# Reading an Antibody Interface with an MmcQ/YjbR Family Protein

The target is a bacterial DNA-binding protein of the MmcQ/YjbR family: MNYDSLCKYLEAKPDSRRDMPFGADTLVFKVMGKIFALVAWQADPLTVNLKVDPVEALFLRKQYPAVMAGYHMNKKHWNTVTLDGSIPDAEIQRMIDDSYGLVVKGLSKAQQDRLRMMGWMDDEA

The starting binder is an antibody Fv: VH: QITLKESGPTLVKPTQTLTLTCTVSGFSLDDAFINWIRQPPGKALEWLGVIAGIFGTQYNAAFMSRLTITKDNSKNQVVLTMNNMDPVDTATYYCARSDTIDLEFYLDYWGQGTLVTVSS VL: DIQMTQSPSSLSASVGDRVTITCKASQDLYAKLAWYQQKPGKAPKLLIYDASTRDTGVPDRFSGSGYGTDFTFTISSLQPEDIATYFCQQSLSIRTTFGQGTKLEIK

Here is the predicted structure of the unmutated complex.
């Protein structure tokens, strides 16, 4: 997954907004003002920081060498994913979907209902 | 238990450099963003800046030419340095945190504050 | 930067009164607004985050509402210990900003 395909996938999430609040080195994606992904777009290989359930974070780090504890972030709730080709695109997309879903679950019911009208699908139906 | 405490000089002469230290306990500095805020007597809160891990530092544009924020994880300390102090910089200085669990920017824990007076 | 306009600047009310303070933002915050209480000589204390969520241990008489640019903070029945200055804060940006504050006095 390269920069262009990563950004297209992140931008396709309902109400996704991009920003550079930390300066030019980090591209941030938000839903309803809350961050769900951070991209080190100048890094080679590219990295993305994603929110994750703490138990799932440990499994992913064990399963994929390219997944590490969130670099200078809360290590229980964030992973840094290196896009070096070792992780299938479908798995990266699933990690993005999970990050987005975790952030949305922290929003108000009214905000969640608005996102459902914009196409968000709650995976825990 | 989460605590933050500001320490440093309470009196500084004009043109001198202020150095304040925020000492934290009950959390890792890697798990939080540490903000500096000041409040001139009887006036509103002014955000000065934040040290935000790998995102580096962010400063209020009005102060960025005089302001440096650094951290030392081994000492659980964040240090504010403000050059060329002037009597208008007289204020209570606070450090406050937001955690990185949800990447929120509201300030859930504050230090008690330290009054810094700038006069000759 | 995002500008925050808070009103009124001061307010005097009696014990048991309902008190309302407003905060307006120069741009859409969604729900990313916080309210703080600062008692005389003390540091600010977080009361409300995400516009309407009370922090742990905050009494039910304190509430917040709003979305977008217009936000309201309410004390449903004023108590003597509520003498303080109240501040709003936009928490949308890491480059955060505060309202000017509302000084609340009890008659």
């Amino acid at each position: 997954m390269n920069y262009d395909s990563l950004c297209k996938y992140l931008e396709a999430k309902p109400d996704s907004r991009r920003d550079m609040p930390f300066g030019a080195d980090t591209l941030v994606f938000k839903v309803m003002g809350k961050i769900f992904a951070l991209v080190a777009w100048q890094a080679d290989p590219l990295t993305v920081n994603l929110k994750v359930d703490p138990v799932e974070a440990l499994f992913l780090r064990k399963q994929y060498p390219a997944v590490m504890a969130g670099y200078h972030m809360n290590k229980k709730h964030w992973n840094t994913v290196t896009l070096d080709g070792s992780i299938p695109d479908a798995e990266i997309q699933r990690m993005i979907d999970d990050s987005y879903g975790l952030v949305v679950k922290g929003l108000s019911k009214a905000q969640q209902d608005r996102l459902r009208m914009m196409g968000w699908m709650d995976d825990e139906a | 238990q989460i605590t933050l405490k500001e320490s440093g000089p309470t009196l500084v002469k004009p043109t001198q450099t202020l150095t304040l230290t925020c000492t934290v306990s009950g959390f890792s500095l890697d798990d939080a963003f540490i903000n500096w805020i000041r409040q001139p007597p009887g006036k509103a809160l002014e955000w000065l800046g934040v040290i935000a891990g790998i995102f580096g530092t962010q400063y209020n544009a009005a102060f960025m030419s005089r302001l440096t924020i650094t951290k030392d994880n081994s000492k659980n300390q964040v240090v504010l340095t403000m050059n060329n102090m002037d009597p208008v910089d007289t204020a209570t200085y606070y450090c406050a945190r937001s955690d990185t669990i949800d990447l929120e920017f509201y300030l859930d824990y504050w230090g008690q504050g330290t009054l810094v007076t700038v006069s000759s | 930067d995002i500008q925050m306009t808070q009103s009124p600047s001061s307010l005097s009310a009696s014990v048991g009164d309902r008190v309302t303070i407003t905060c307006k933002a120069s741009q859409d915050l969604y729900a990313k607004l916080a309210w703080y209480q600062q008692k005389p000589g003390k540091a600010p204390k977080l009361l409300i985050y995400d516009a309407s969520t009370r922090d742990t241990g905050v009494p039910d008489r304190f509430s917040g509402s709003g979305y977008g640019t217009d936000f309201t903070f309410t004390i449903s029945s004023l108590q003597p210990e509520d003498i303080a200055t109240y501040f709003c804060q936009q928490s949308l940006s890491i480059r955060t900003t505060f309202g000017q504050g509302t000084k609340l006095e009890i008659k």

Numbering runs sequentially along each chain, without an antibody scheme. Binder residues carry VH or VL, and all others belong to the target. Every structure and every change in binding here is computed, and none is measured at the bench.

The site offers a hydrophobic surface made of F22, I35, L38, M73 and W78, along with the positive charges of K34, K51 and K75. At the start, CDR-H3 lays VH L103 against that surface and forms salt bridges with K34 and K51. CDR-H2 reaches F22 and the loop around H72, while VL meets the loop at M32 and G33.

## CDR-H3 beside H77 and W78

What happens with T to Y at VH position 100 and I to G at VH position 101? The prediction is about level, so the start remains the parent sequence, the best design so far on which each candidate is built. Both original residues hydrogen bond to W78 through their backbones, and both contact N74. Neither replacement can be placed reliably, so the contacts do not explain the tie.

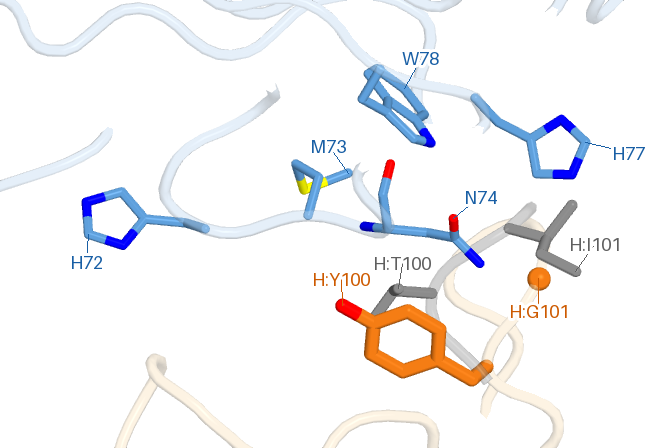
T to Y at VH 100 and I to G at VH 101 near N74, H77 and W78, with old side chains in gray, new ones in orange and target residues in blue. The close-ups each come from a single predicted structure, whose polar contacts are dashed; some don't hold up in repeat predictions, and the text doesn't count them.

What about I to K at VH position 101, on its own? This brings a large predicted gain, and the candidate becomes the parent sequence. Lysine keeps isoleucine's contact with H77 and its backbone bond to W78, but leaves N74. Elsewhere, VH I54 trades Y71 for M73 and a backbone hydrogen bond with H72, and VH F55 leaves T26. The new charge finds no salt bridge, so the benefit may come indirectly, from how the loops settle.

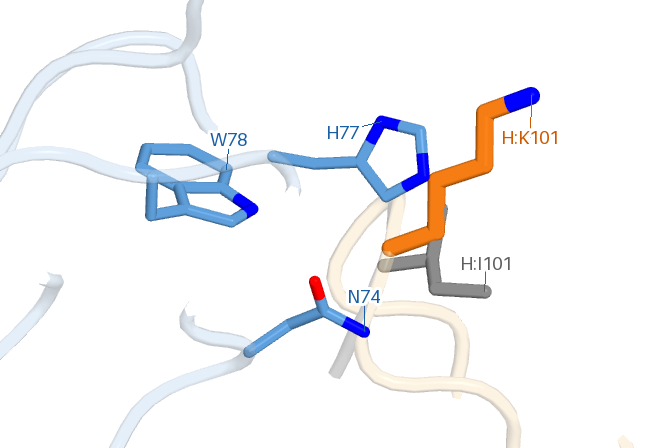
I to K at VH 101, beside N74, H77 and W78.

## CDR-L3 at G33

Does lysine do the same in CDR-L3, with L to K at VL position 92? No, this candidate falls far behind in the prediction. Leucine rests against G33, whereas the lysine has no dependable placement. Glycine leaves the backbone exposed for a nonpolar group to cover, and a positive charge may be unwelcome so near K30 and K34.

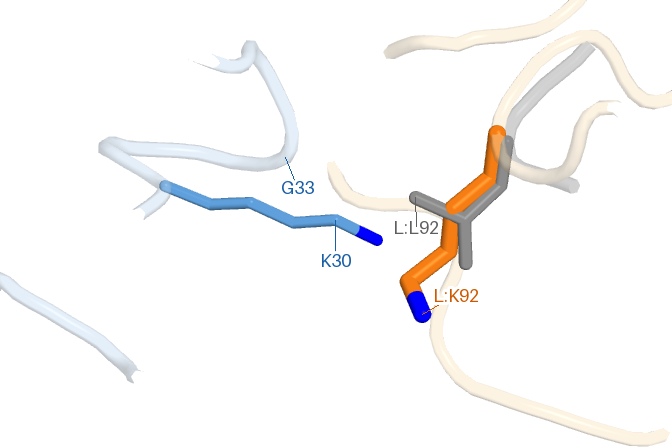
L to K at VL 92, overlaid on the parent sequence's pose near K30 and G33.

## The VH loops around M73

How does CDR-H3 respond to T to P at VH position 100? The result is a large predicted loss. Threonine's backbone hydrogen bonds to W78, and where the proline sits is uncertain. Its ring restricts the backbone and removes an amide hydrogen, which could disturb the loop shape that meets this strand.

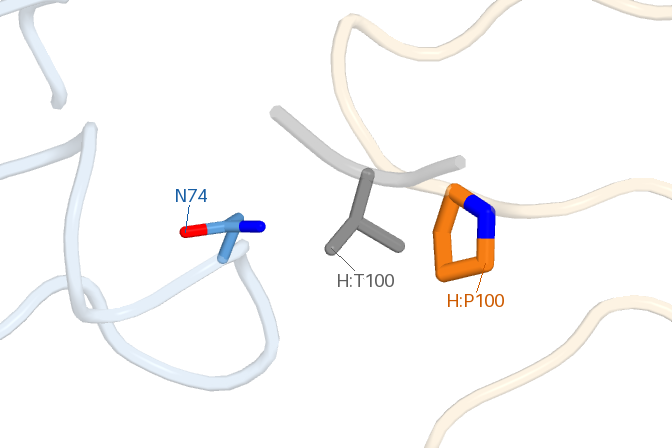
T to P at VH 100, next to N74.

Suppose we combine I to F at VH position 54 with L to G at VH position 103? The pair comes out far behind in the prediction. VH I54 bonds to the backbone of H72 and touches M73, while VH L103 lies against I35, M73 and W78. Neither new residue is clearly located. Glycine probably leaves hydrophobic surface uncovered, though crowding by the phenylalanine could also contribute.

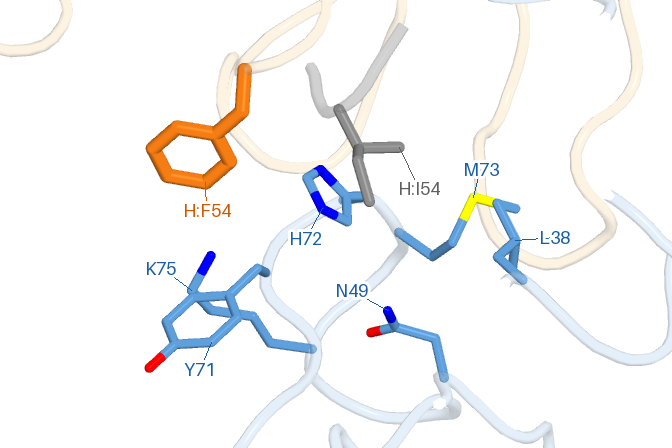
I to F at VH 54, among L38, Y71, H72 and M73.

What follows from L to F at VH position 103 with E to D at VH position 104? There is a predicted gain, and both edits enter the parent sequence. Phenylalanine keeps I35, M73 and W78 and also reaches F22 and L38, while the shorter aspartate loses glutamate's salt bridge with K34. VH D30 and VH D31 now engage the stretch at H72 and M73, where VH I54 gives up contacts, and VL K32 no longer holds its charge close to K34. Fuller hydrophobic coverage is a plausible cause, but the edits cannot be credited separately.

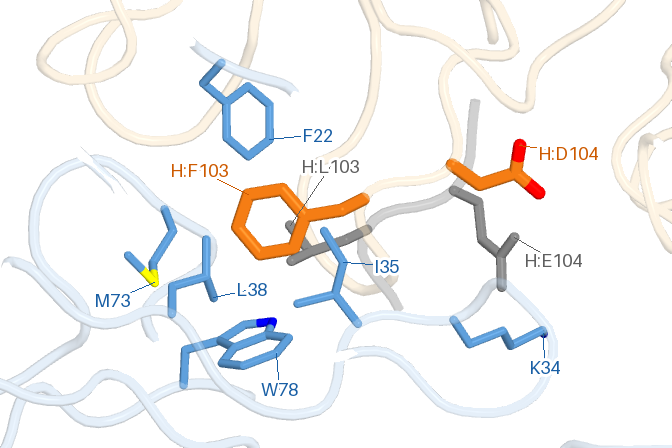
L to F at VH 103 and E to D at VH 104, with F22, K34, I35, L38, M73 and W78.

## CDR-H3 and its VL neighbors

Where do T to Y at VH position 100, F to L at VH position 103 and K to N at VL position 32 take us? They put the candidate behind in the prediction, and it is set aside. Tyrosine bonds to the backbone of H72, replacing threonine's hydrogen bonds to N74 and W78. Leucine loses F22, and asparagine bonds to K34 where lysine bonded to the backbone of G33. VL L92 regains G33, but CDR-H1 loses contacts with H72 and M73. The lost contacts may outweigh the new ones.

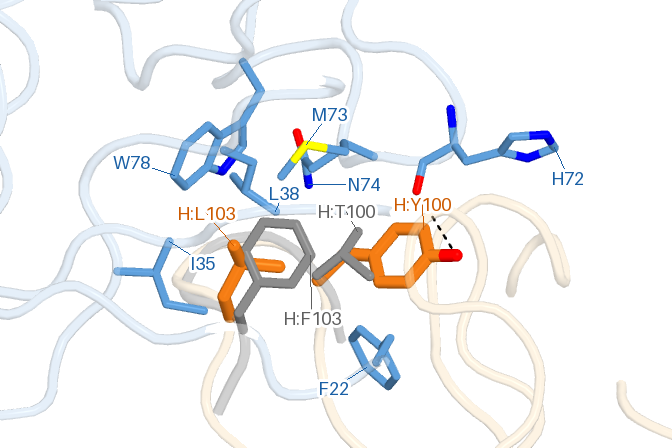
F to L at VH 103 and T to Y at VH 100, with F22, H72, M73, N74 and W78.

And if the edits are K to Y at VH position 101, F to I at VH position 103 and Y to Q at VL position 30? The predicted loss is large. Yet tyrosine keeps the backbone bonds to K51 and W78, and isoleucine touches the same residues as phenylalanine. Glutamine exchanges the ring's contact with M32 and G33 for contact with R17 and a bond to the backbone of G33. New polar contacts appear elsewhere, but CDR-H1 again loses contacts with H72 and M73, and the charge of VL K32 approaches K34. Those shifts may matter, though the contacts explain the size of the loss poorly.

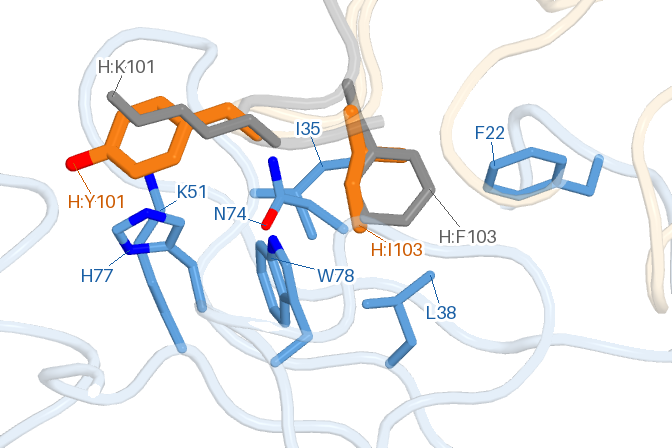
F to I at VH 103 and K to Y at VH 101, with F22, I35, K51, H77 and W78.

What does F to I at VH position 105 do alone? It leaves the candidate far behind in the prediction. Phenylalanine lies against F22, while isoleucine makes no lasting contact with the target. CDR-H2 picks up contacts with V28, I35 and M73 as CDR-H1 loses those with H72 and M73. The aromatic ring may both reach F22 and help set how this parent sequence sits on the site.

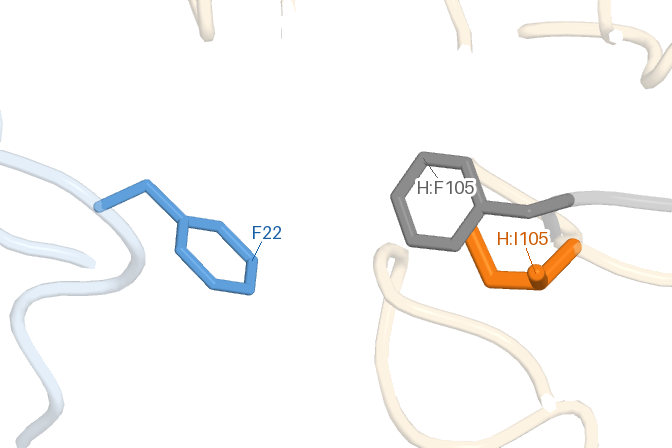
F to I at VH 105, beside F22.

How do T to Y at VH position 100, K to D at VH position 101 and S to R at VL position 91 fare together? They produce a large predicted loss. In the parent sequence, the two VH residues contact M73, N74 and H77 and make backbone bonds to K51 and W78, while VL S91 has no consistent target partner. None of the replacements settles into a trustworthy position. The charge reversal or the bulky arginine could be responsible, and the tyrosine cannot be cleared either.

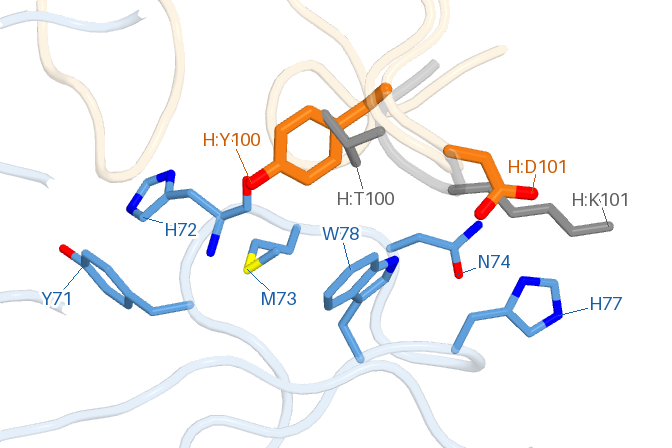
K to D at VH 101 and T to Y at VH 100, near M73, N74, H77 and W78.

## CDR-H2 between F22 and H72

What is the effect of F to I at VH position 55? This single edit comes out far behind in the prediction. Phenylalanine spans F22, T26, L38, H72 and M73, and isoleucine retains only F22. VH I54 gains contacts at H72 and M73, while CDR-H1 loses some there and at K75. Being hydrophobic seems insufficient here, probably because a short, branched side chain cannot cover the same width.

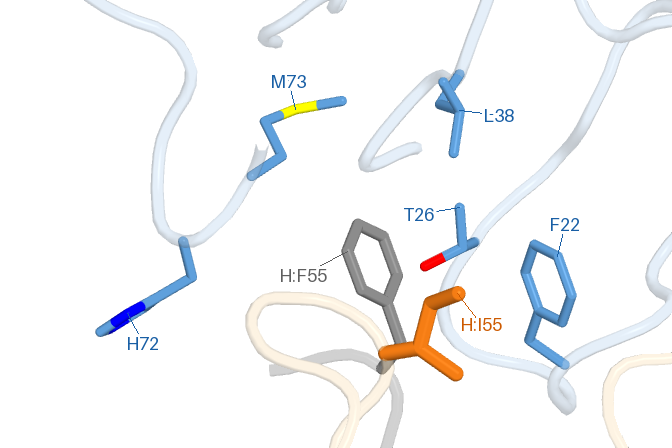
F to I at VH 55, with F22, T26, L38, H72 and M73.

What if D to W at VH position 31 accompanies I to Q at VH position 54 and F to N at VH position 55? A large predicted loss follows. The original residues supply a salt bridge with K75, contact with Y71 and H72, and the ring's broad coverage, respectively. The modelled positions of all their replacements are doubtful. Polar amides are likely poor substitutes on this surface, although the tryptophan's share is unknown.

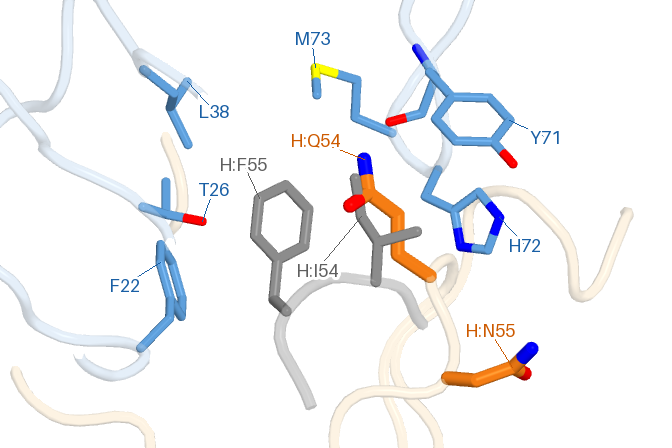
F to N at VH 55 and I to Q at VH 54, overlaid on the parent sequence's pose near F22, L38, Y71 and H72.

## The hydrophobic surface and its lysine rim

How does the interface take F to Q at VH position 103, Y to Q at VL position 30 and D to Y at VL position 50? In the prediction, this candidate trails far behind. The edits remove the ring against I35 and W78, the ring against M32 and G33, and the acid that pairs VL position 50 with K34. No reliable arrangement emerges for the new residues. Lost hydrophobic contact and lost charge pairing are both reasonable suspects.

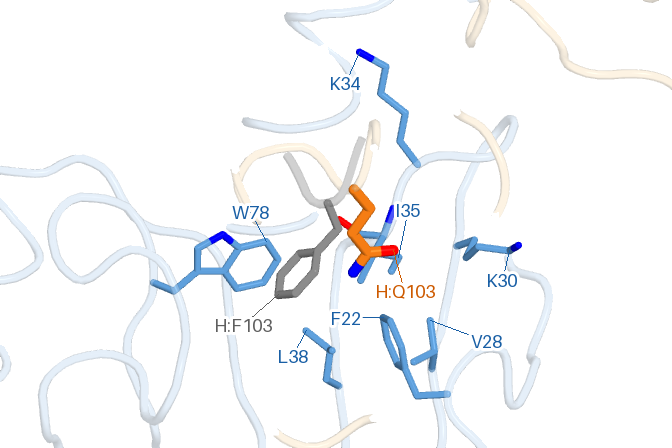
F to Q at VH 103, overlaid on the parent sequence's pose among F22, I35, L38 and W78.

What comes of D to T at VH position 31, F to Y at VH position 55 and F to L at VH position 103? Here too the predicted loss is large. Threonine cannot keep the salt bridge with K75, tyrosine adds a hydroxyl to a ring surrounded by target residues, and leucine offers the hydrophobic surface less area. Any of these might matter, but the new geometry is too uncertain to say which.

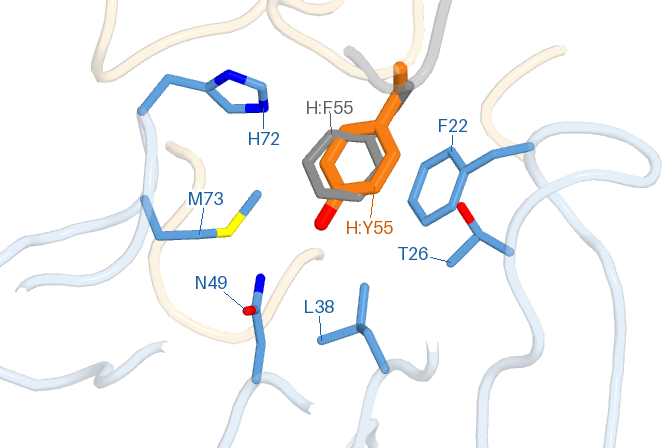
F to Y at VH 55, with F22, T26, L38, N49, H72 and M73.

And what of D to E at VH position 31, F to M at VH position 103 and K to N at VL position 32? This candidate comes out ahead in the prediction and becomes the parent sequence. Glutamate lies along M73, N74 and K75, without aspartate's salt bridge. Methionine keeps I35, M73 and W78 but gives up F22 and L38. Asparagine hydrogen bonds to K34 instead of the backbone of G33, VH Q58 bonds to the backbone of F22, and VL L92 returns to G33. Removing a positive charge near K34 may help, but the same asparagine appears in an earlier predicted loss, so the credit belongs to the combination.

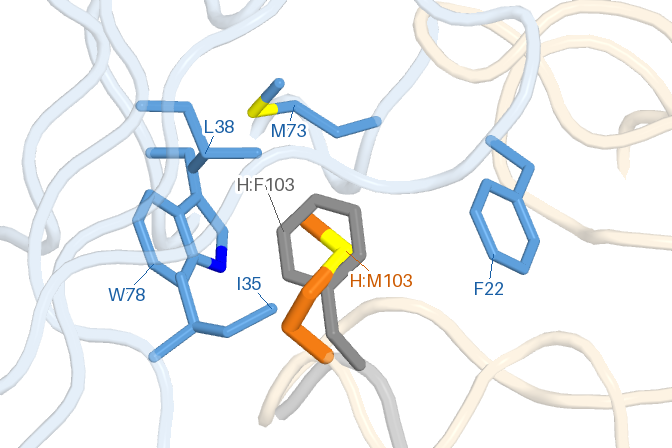
F to M at VH 103, with F22, I35, L38, M73 and W78.

## The whole interface

That candidate is the best of the series, far ahead of the start in the prediction: VH: QITLKESGPTLVKPTQTLTLTCTVSGFSLDEAFINWIRQPPGKALEWLGVIAGIFGTQYNAAFMSRLTITKDNSKNQVVLTMNNMDPVDTATYYCARSDTKDMDFYLDYWGQGTLVTVSS VL: DIQMTQSPSSLSASVGDRVTITCKASQDLYANLAWYQQKPGKAPKLLIYDASTRDTGVPDRFSGSGYGTDFTFTISSLQPEDIATYFCQQSLSIRTTFGQGTKLEIK

It carries D to E at VH position 31, I to K at VH position 101, L to M at VH position 103, E to D at VH position 104 and K to N at VL position 32. Its interface is modelled with confidence.

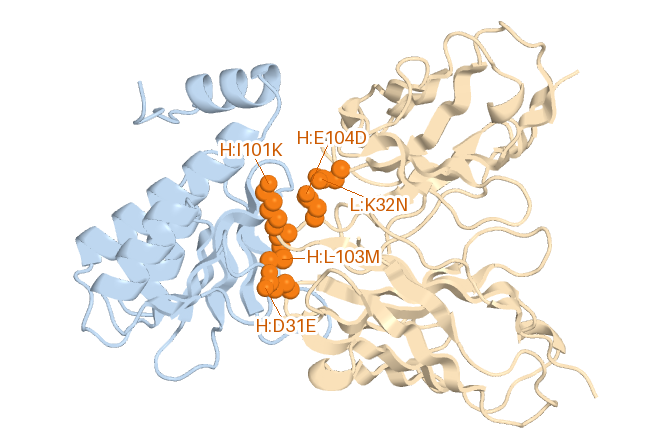
The whole final complex, with the target in pale blue, the binder in pale orange and side chains that differ from the start as orange spheres.

So what does this target want from a binder? The predictions favor broad hydrophobic coverage, with phenylalanine at VH position 55 near L38 and a sizable nonpolar residue at VH position 103 against I35, M73 and W78. Methionine and phenylalanine each appear at the latter position in a predicted gain, always alongside other edits. Single edits support lysine over isoleucine at VH position 101, leucine over lysine at VL position 92, and phenylalanine over isoleucine at VH position 105, although that ring has no steady target contact in the best design.

Around this core, the predictions favor a CDR-H3 backbone that can hydrogen bond to W78, with threonine at VH position 100, and acidic or neutral polar partners for the target's lysines. In the best design, VH D30 pairs with K75, VH D102 pairs with K51, and VH D104, VL D50 and VL N32 gather around K34.

The clearest things to avoid are proline at VH position 100, lysine at VL position 92 and isoleucine in place of the rings at VH positions 55 and 105. Glycine or glutamine at VH position 103 and polar replacements at VH positions 54 and 55 also look unfavorable in the predictions, though that evidence comes only from combined edits.